# A nanobody against a molybdopterin synthase sulfur carrier

The target is the sulfur carrier subunit of molybdopterin synthase from the Bacteroidota/Chlorobiota group, a small protein involved in making the molybdenum cofactor. The binding site spans an acidic helical surface, a neighbouring strand and the loop between them.

Target sequence: MKITLRLFSVARDLAGFREQTMEIPAGSRAANILEILQDRNPKFAEWQHAVRIAVNQEYVSNDHPLHDGDDVAVIPPVSGG

Starting nanobody, 120 residues: QVQLQESGGGLVQPGGSLRLSCTASESILTLSRVGWYRQISGKERELVARIFRKGGITDYSDSVKGRFTITRDNTKNTVYLQMNSLKRGDTAVYYCNAFQIRDNVVSFIWGQGTQVTVSS

Modelled complex:
């Protein structure tokens, strides 16, 4: 299935891209996005508990199932980290 | 296509030790993360330990922290799980799993599993 991954602020800087289409396995969940980001930059491990995921403009839990065509936003913490 | 082969399972007494091995058919440097999951009879698979390619970061479930250690040997394309102070509750089928990213395509790769039985 295909998703669009959008990164903001420090998450964009750490990953080195703003937006990217990705093909991911069926049954993937929001938490799997955090694993993808950690592959790009290990510093995401420091943020994994503070980063929030929004799917189709709604904040979701890490257990939220992803579906084909989802627009996934990765939002870093605002409190300075 | 990357394949994963587990070995090292068996029967051990409580308090004993085992070392599991997961050998990849390609260099483990092509895998973003390699991990061990287990399935206790009647339950869903659960994470035991994982090691990420970049930074060498390791992560353990609370139930095994301090007793299990995950390591990798890049020259042998193998990830090890050293299991110490084994308990009856550790009895499960242990699976190796890898997370691979190629050209923005993500794949999960599973081994066939190895049985670990902790019994007196």
């Amino acid at each position: 299935m295909k998703i669009t991954l959008r990164l903001f602020s420090v998450a964009r800087d750490l990953a080195g891209f703003r937006e990217q289409t990705m093909e991911i396995p069926a049954g993937s969940r929001a938490a799997n996005i955090l694993e993808i980001l950690q592959d790009r930059n290990p510093k995401f491990a420091e943020w994994q508990h503070a980063v929030r995921i929004a799917v189709n403009q709604e904040y979701v839990s890490n257990d939220h199932p992803l579906h084909d065509g989802d627009d996934v936003a990765v939002i870093p913490p605002v409190s300075g980290g | 296509q990357v394949q994963l082969q587990e070995s090292g399972g068996g029967l051990v007494q409580p308090g004993g030790s085992l070392r599991l091995s997961c050998t990849a058919s390609e260099s483990i440097l092509t895998l973003s993360r390699v991990g061990w999951y287990r399935q206790i009879s009647g339950k869903e698979r659960e994470l035991v330990a994982r090691i990420f390619r970049k930074g060498g970061i390791t992560d353990y479930s609370d139930s095994v922290k301090g007793r299990f250690t995950i390591t990798r040997d890049n020259t042998k394309n193998t990830v090890y799980l050293q299991m110490n102070s084994l308990k009856r509750g550790d009895t499960a089928v242990y699976y190796c799993n890898a997370f691979q990213i190629r050209d923005n395509v993500v794949s999960f790769i599973w081994g066939q599993g190895t049985q670990v039985t902790v019994s007196s």

Numbering is sequential along each chain, not by an antibody scheme. The nanobody's CDR1 and CDR2 loops face the target's helix around Glu35 and Asp39, while CDR3 lies between that helix and the strand from Gln20 to Ile24. Every structure and binding outcome here is computed, with nothing measured experimentally.

## CDR3 along the strand

What happens with tryptophan in place of the binder's Val106 and asparagine in place of Phe108? Val106 forms a backbone hydrogen bond with target Glu23 and nestles against Ile24, Pro25 and Ile36. Phe108 rests on Pro25 and Asn32.

Prediction: The variant is predicted to bind worse than the starting design and has no reliable pose. Tryptophan may crowd the groove, or asparagine may cover Pro25 poorly.

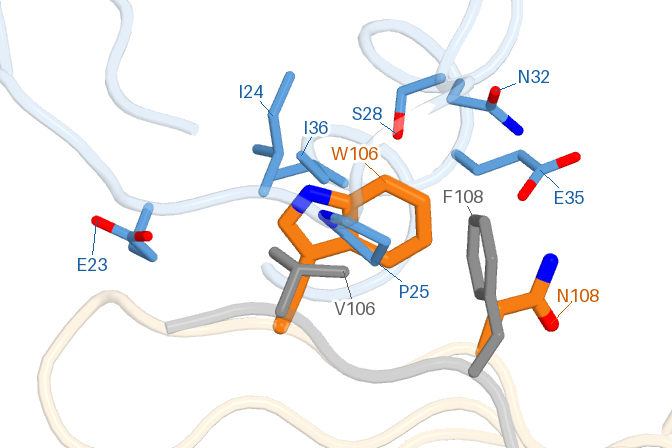
Tryptophan at 106 and asparagine at 108 near target Glu23, Pro25 and Ile36, with old side chains gray, new ones orange and target residues blue. Throughout, dashed lines are the polar contacts of just the one model drawn; the description keeps to bonds found in a majority of the models.

## The acidic helix and its surroundings

How does the binder fare with tyrosine in place of Arg50, methionine in place of Arg53 and isoleucine in place of Lys54? These CDR2 arginines form salt bridges with target Glu35 and Asp39, respectively, and Lys54 hydrogen-bonds to the Asp39 backbone.

Prediction: This is a predicted loss, with no dependable placement on the target. Removing so much positive charge opposite an acidic surface is a plausible cause.

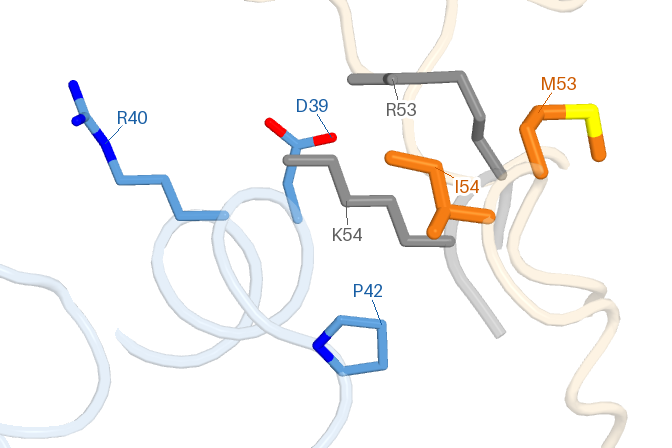
Methionine at 53 and isoleucine at 54 beside target Asp39, Arg40 and Pro42.

What about arginine in place of CDR1's Ser32, which sits against target Asp39 and hydrogen-bonds to it?

Prediction: The variant comes out behind in the prediction, its pose uncertain. The charge complements aspartate, but there may be too little room for so long a side chain.

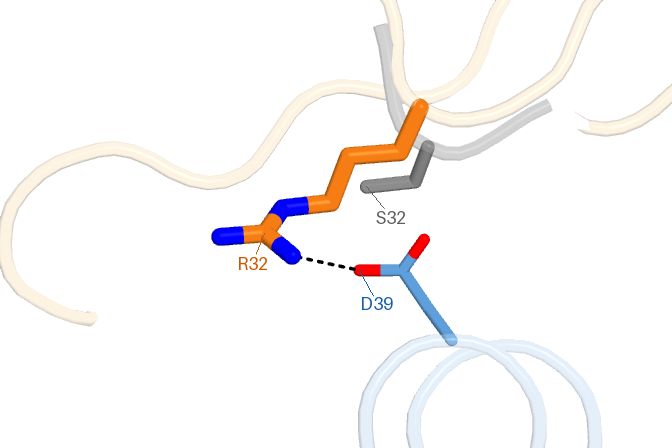
Arginine at 32 beside target Asp39.

What follows from serine in place of the binder's Arg50, a salt-bridge partner of target Glu35?

Prediction: The mutation is predicted to diminish binding, and no convincing complex emerges. Serine is short and uncharged, so the missing salt bridge is the likely cost.

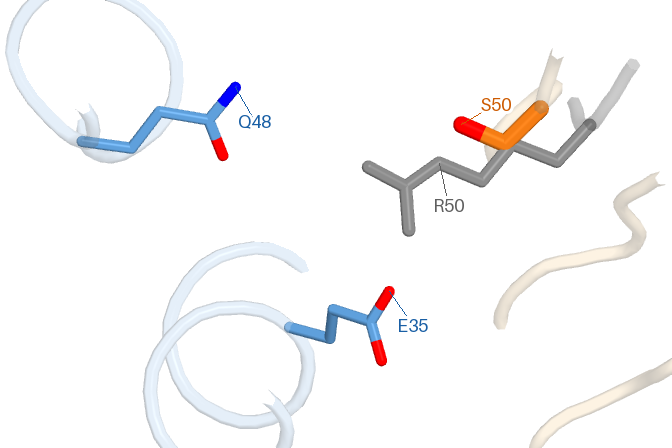
Serine at 50 with target Glu35 and Gln48.

And tryptophan in place of CDR2's Phe52, whose ring lies against target Gln38?

Prediction: It is predicted to bind better and becomes the best design so far. Trp52 keeps the Gln38 contact and also reaches Glu35, suggesting that the broader ring covers more of the helix.

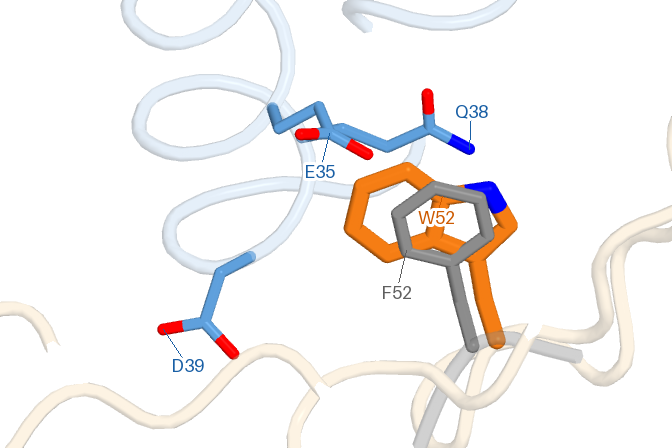
Tryptophan at 52 near target Glu35, Gln38 and Asp39.

What do tryptophan in place of Phe99 and valine in place of Ile101 do? In CDR3, Phe99 touches target Glu35 and Ile36, and Ile101 touches Ile36 and Asp39.

Prediction: The pair brings a large predicted loss and leaves the pose unresolved. Tryptophan may be too bulky here, although neither mutation is tested alone.

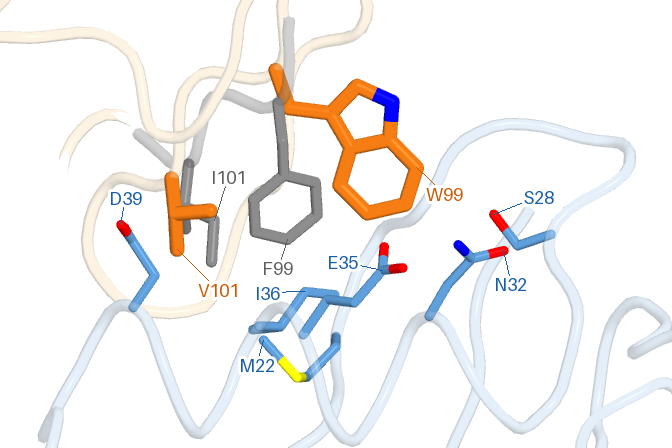
Tryptophan at 99 and valine at 101 near target Glu35, Ile36 and Asp39.

How does lysine in place of CDR1's Arg33 compare, given the arginine's salt bridge with target Glu35?

Prediction: The variant is a poorer predicted binder, without a trustworthy pose. The charge is unchanged, so arginine's reach and flat, hydrogen-bonding tip probably matter.

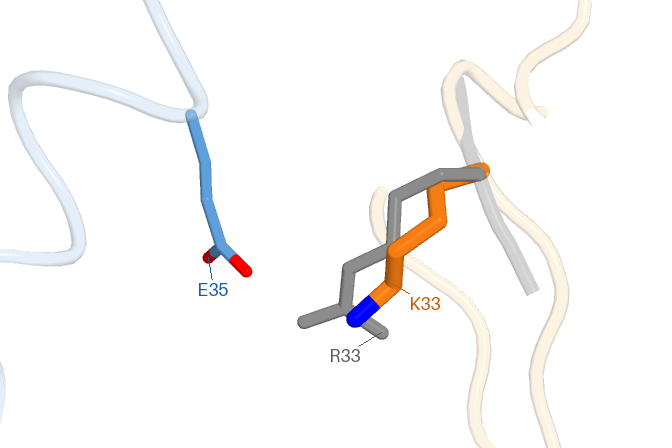
Lysine at 33 beside target Glu35.

What of histidine in place of CDR2's Asp59, which only grazes target Gln48?

Prediction: It is predicted to bind worse, and its position on the target is unclear. So faint a contact does not explain the result.

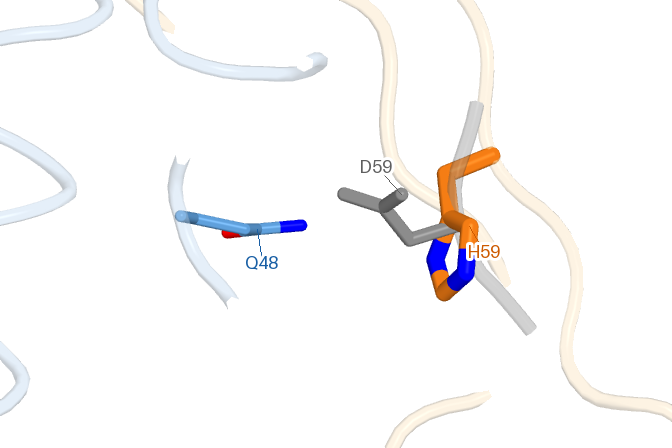
Histidine at 59 near target Gln48.

## The CDR3 tip and the helix end

What changes with tyrosine in place of the binder's Asn104? In the best design so far, the asparagine touches target Met22 and pairs its backbone with Glu23.

Prediction: Predicted binding is about the same, and the mutation is not kept. Tyr104 adds a contact with Gln20 and retains the others. The backbone pairing may count for more than extra bulk.

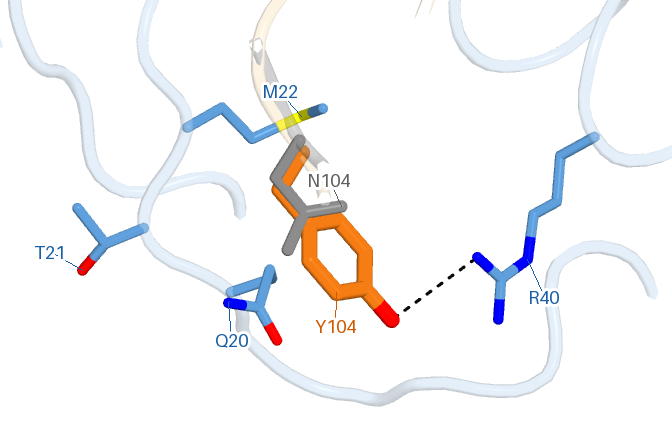
Tyrosine at 104 near target Gln20, Thr21 and Met22.

What about arginine in place of the binder's Lys54, which hydrogen-bonds to the backbone of target Asp39 and lies against Asp39 and Pro42?

Prediction: The two are level in the prediction, so lysine stays. Arg54 bonds to the backbones of Asp39 and Arg40 and still touches Pro42. Either long, positive side chain seems to suit this spot.

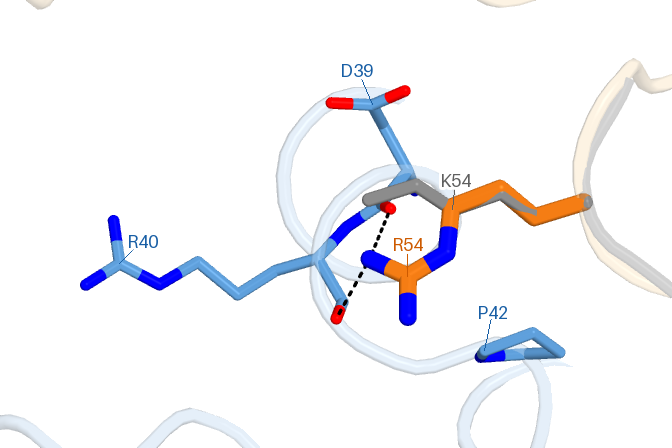
Arginine at 54 beside target Asp39, Arg40 and Pro42.

## CDR1 and CDR3 across the helix

What results from phenylalanine in place of Arg33, threonine in place of Ile101 and aspartate in place of Ser107? Binder Arg33 pairs with target Glu35, Ile101 leans on Ile36 and Asp39, and Ser107 brushes Pro25.

Prediction: The variant is predicted to bind far worse, with no credible pose. Losing a salt bridge, reducing nonpolar packing and adding negative charge could each contribute.

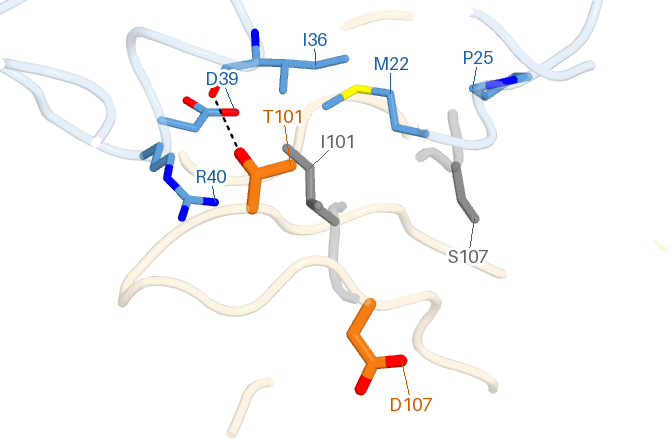
Threonine at 101 and aspartate at 107 with target Pro25, Ile36 and Asp39.

How do alanine in place of Ser32 and proline in place of Thr58 fare? Binder Ser32 hydrogen-bonds to target Asp39, while Thr58 in CDR2 has no consistent target contact.

Prediction: Together they give a predicted gain, and both are carried forward. Ala32 touches Asp39 without the hydrogen bond, and Pro58 stays off the target. Binder Phe99 now reaches target Asn32, and Phe108 reaches Ser28. Alanine may fit more snugly, or proline may stiffen CDR2.

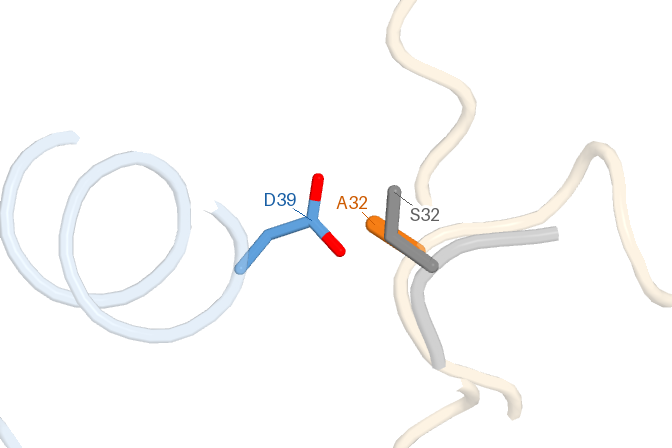
Alanine at 32 beside target Asp39.

What happens with methionine in place of the binder's Phe99, now touching target Asn32, Glu35 and Ile36?

Prediction: This is a far better predicted binder and becomes the best design so far. Met99 keeps Glu35 and Ile36 but leaves Asn32, and Phe108 loses Ser28. Binder Arg33 and Arg50 now press against Glu35 as well as forming salt bridges. A slimmer, flexible side chain apparently lets its neighbours settle closer.

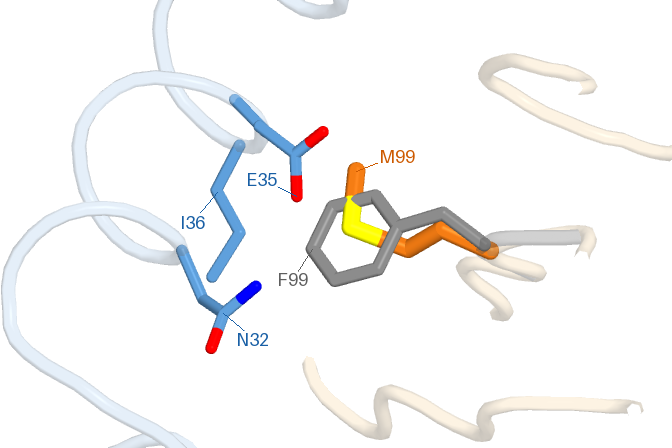
Methionine at 99 near target Asn32, Glu35 and Ile36.

## The rim and the charged centre

What about valine in place of Ile57 and arginine in place of Ser107? Binder Ile57 has no steady target contact in the best design so far, and Ser107 just skims target Pro25.

Prediction: Predicted binding hardly changes, and neither mutation is adopted here. Val57 remains off the target and Arg107 only skims Pro25, as fits peripheral positions.

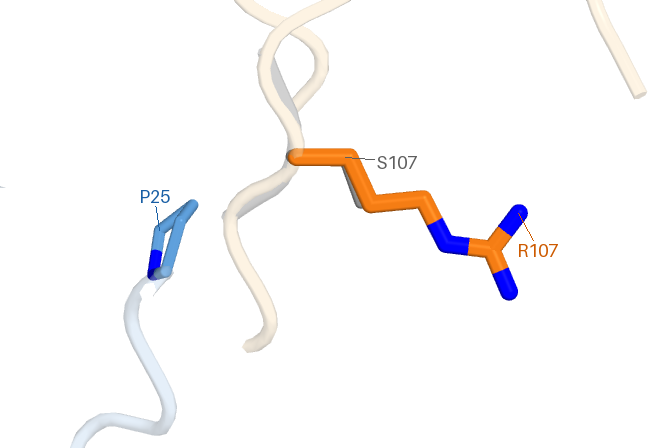
Arginine at 107 near target Pro25.

How does the binder respond to methionine in place of Arg53 and valine in place of Ile101? Arg53 forms a salt bridge with target Asp39, and Ile101 touches Ile36 and Asp39.

Prediction: The variant roughly ties in the prediction and is set aside. Met53 loses contact and Val101 barely reaches Asp39, while binder Arg33 and Met99 lose some packing. However, Trp52 now touches Asp39 and Lys54 forms a salt bridge with it, which may compensate.

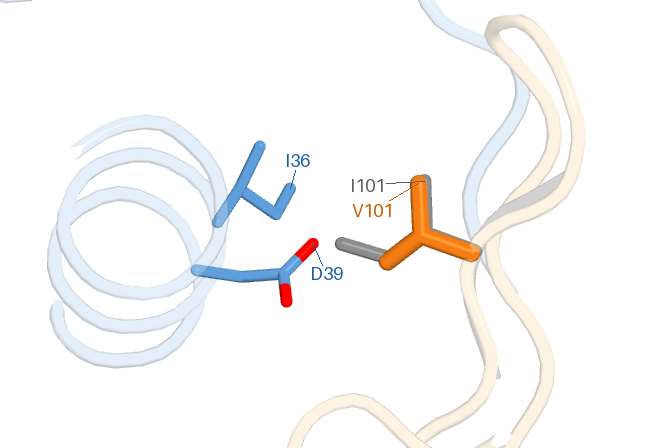
Valine at 101 near target Ile36 and Asp39.

What do tyrosine in place of Ala32 and asparagine in place of Arg53 bring? Both original binder residues meet target Asp39, the alanine by packing and the arginine by a salt bridge.

Prediction: The variant falls far behind in the prediction and finds no clear pose. Since losing Arg53 is tolerated in the previous variant, crowding by tyrosine is the likelier, though unproven, cause.

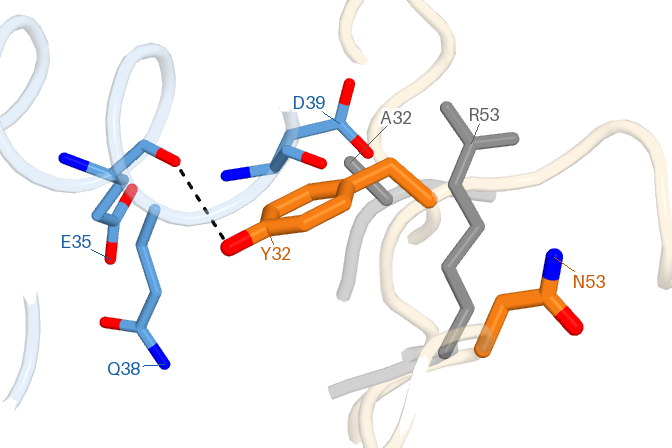
Tyrosine at 32 and asparagine at 53 near target Glu35, Gln38 and Asp39.

What about leucine in place of Ala32, lysine in place of Arg33 and isoleucine in place of Val105? These binder residues touch target Asp39, Glu35 and Glu23, respectively, Arg33 also forming a salt bridge.

Prediction: The combination is predicted to diminish binding greatly. The new residues keep those contacts, and Leu32 adds Ile36. Yet binder Arg50 loses its packing on Glu35, Ile101 leaves Asp39, and Asn104 loses a hydrogen bond to the Thr21 backbone. Leucine may wedge the surfaces apart, and lysine at 33 is already a predicted loss alone.

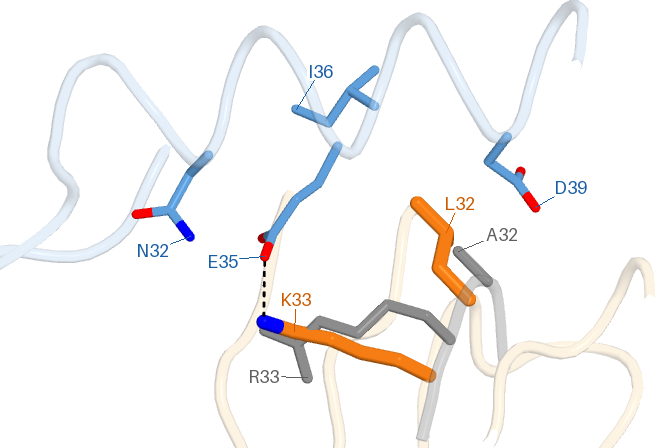
Leucine at 32 and lysine at 33 near target Glu35, Ile36 and Asp39.

What follows from tyrosine in place of Arg53, phenylalanine in place of Lys54 and methionine in place of Ser107? Binder Arg53 and Lys54 both engage target Asp39, Lys54 also touches Pro42, and Ser107 brushes Pro25.

Prediction: The predicted loss is large, and the pose is in doubt. With both positive charges gone, probably neither position can stand in for the other at Asp39.

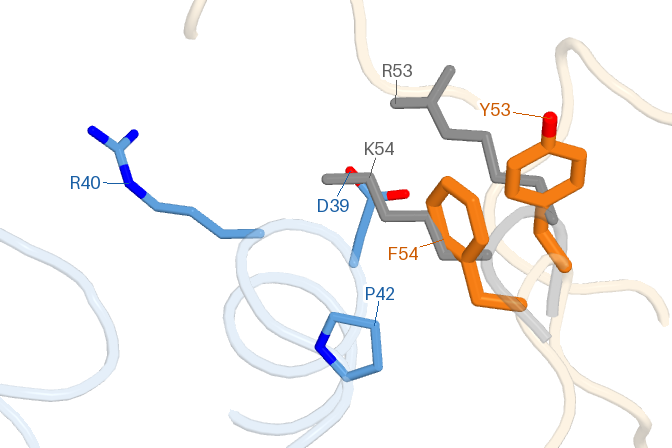
Tyrosine at 53 and phenylalanine at 54 beside target Asp39, Arg40 and Pro42.

And valine in place of Ile57, threonine in place of Asn104 and arginine in place of Ser107? Binder Ile57 and Ser107 make little or no contact. Asn104 touches target Gln20 and Met22 and hydrogen-bonds to the backbones of Thr21 and Glu23.

Prediction: The variant comes out ahead in the prediction, and all three mutations are kept. Val57 and Arg107 stay peripheral, while Thr104 retains only Gln20 and the Glu23 backbone pairing. The other two mutations make no difference as a pair, which points to threonine. Its contacts do not explain the gain, but its branched side chain may favor a strand-like backbone.

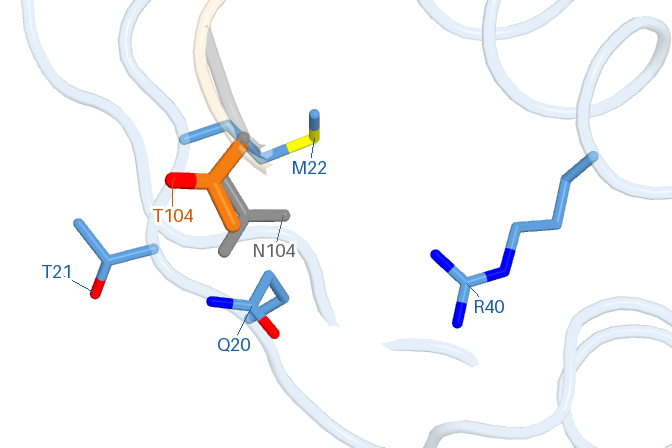
Threonine at 104 near target Gln20, Thr21 and Met22.

## The whole interface

That variant is the best design overall, with a confidently modelled interface and far better predicted binding than the start. It carries Ala32, Trp52, Val57, Pro58, Met99, Thr104 and Arg107.

Final sequence: QVQLQESGGGLVQPGGSLRLSCTASESILTLARVGWYRQISGKERELVARIWRKGGVPDYSDSVKGRFTITRDNTKNTVYLQMNSLKRGDTAVYYCNAMQIRDTVVRFIWGQGTQVTVSS

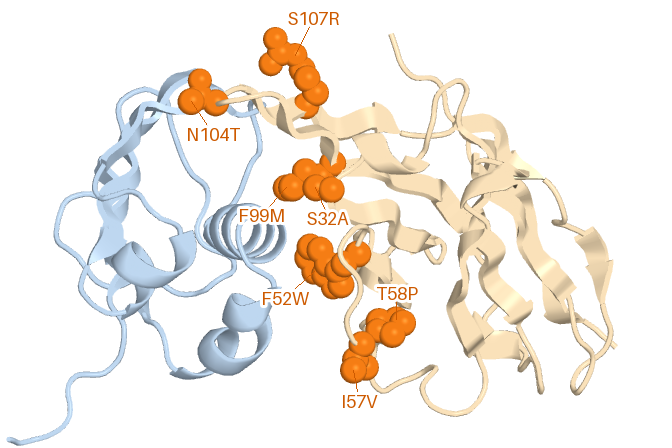
The final complex, with the target pale blue, the binder pale orange and side chains that differ from the start as orange spheres.

The predictions favor a binder that meets target Glu35 with arginines at 33 and 50 and keeps positive charge near Asp39, from Arg53 or from lysine or arginine at 54. Around those charges, they favor a small residue at 32, a broad tryptophan at 52, flexible methionine at 99 and a branched nonpolar residue at 101.

Along the strand, they favor backbone pairing with target Glu23 through binder Thr104 and Val106, with Val106 and Phe108 covering the patch around Pro25. Positions 57 and 107 appear more forgiving. The predictions argue against bulk at 32, 99 or 106, though much of that evidence comes from combined mutations. They also discourage replacing Arg33, Arg50 or Asp59, or removing the positive charges at 53 and 54 together.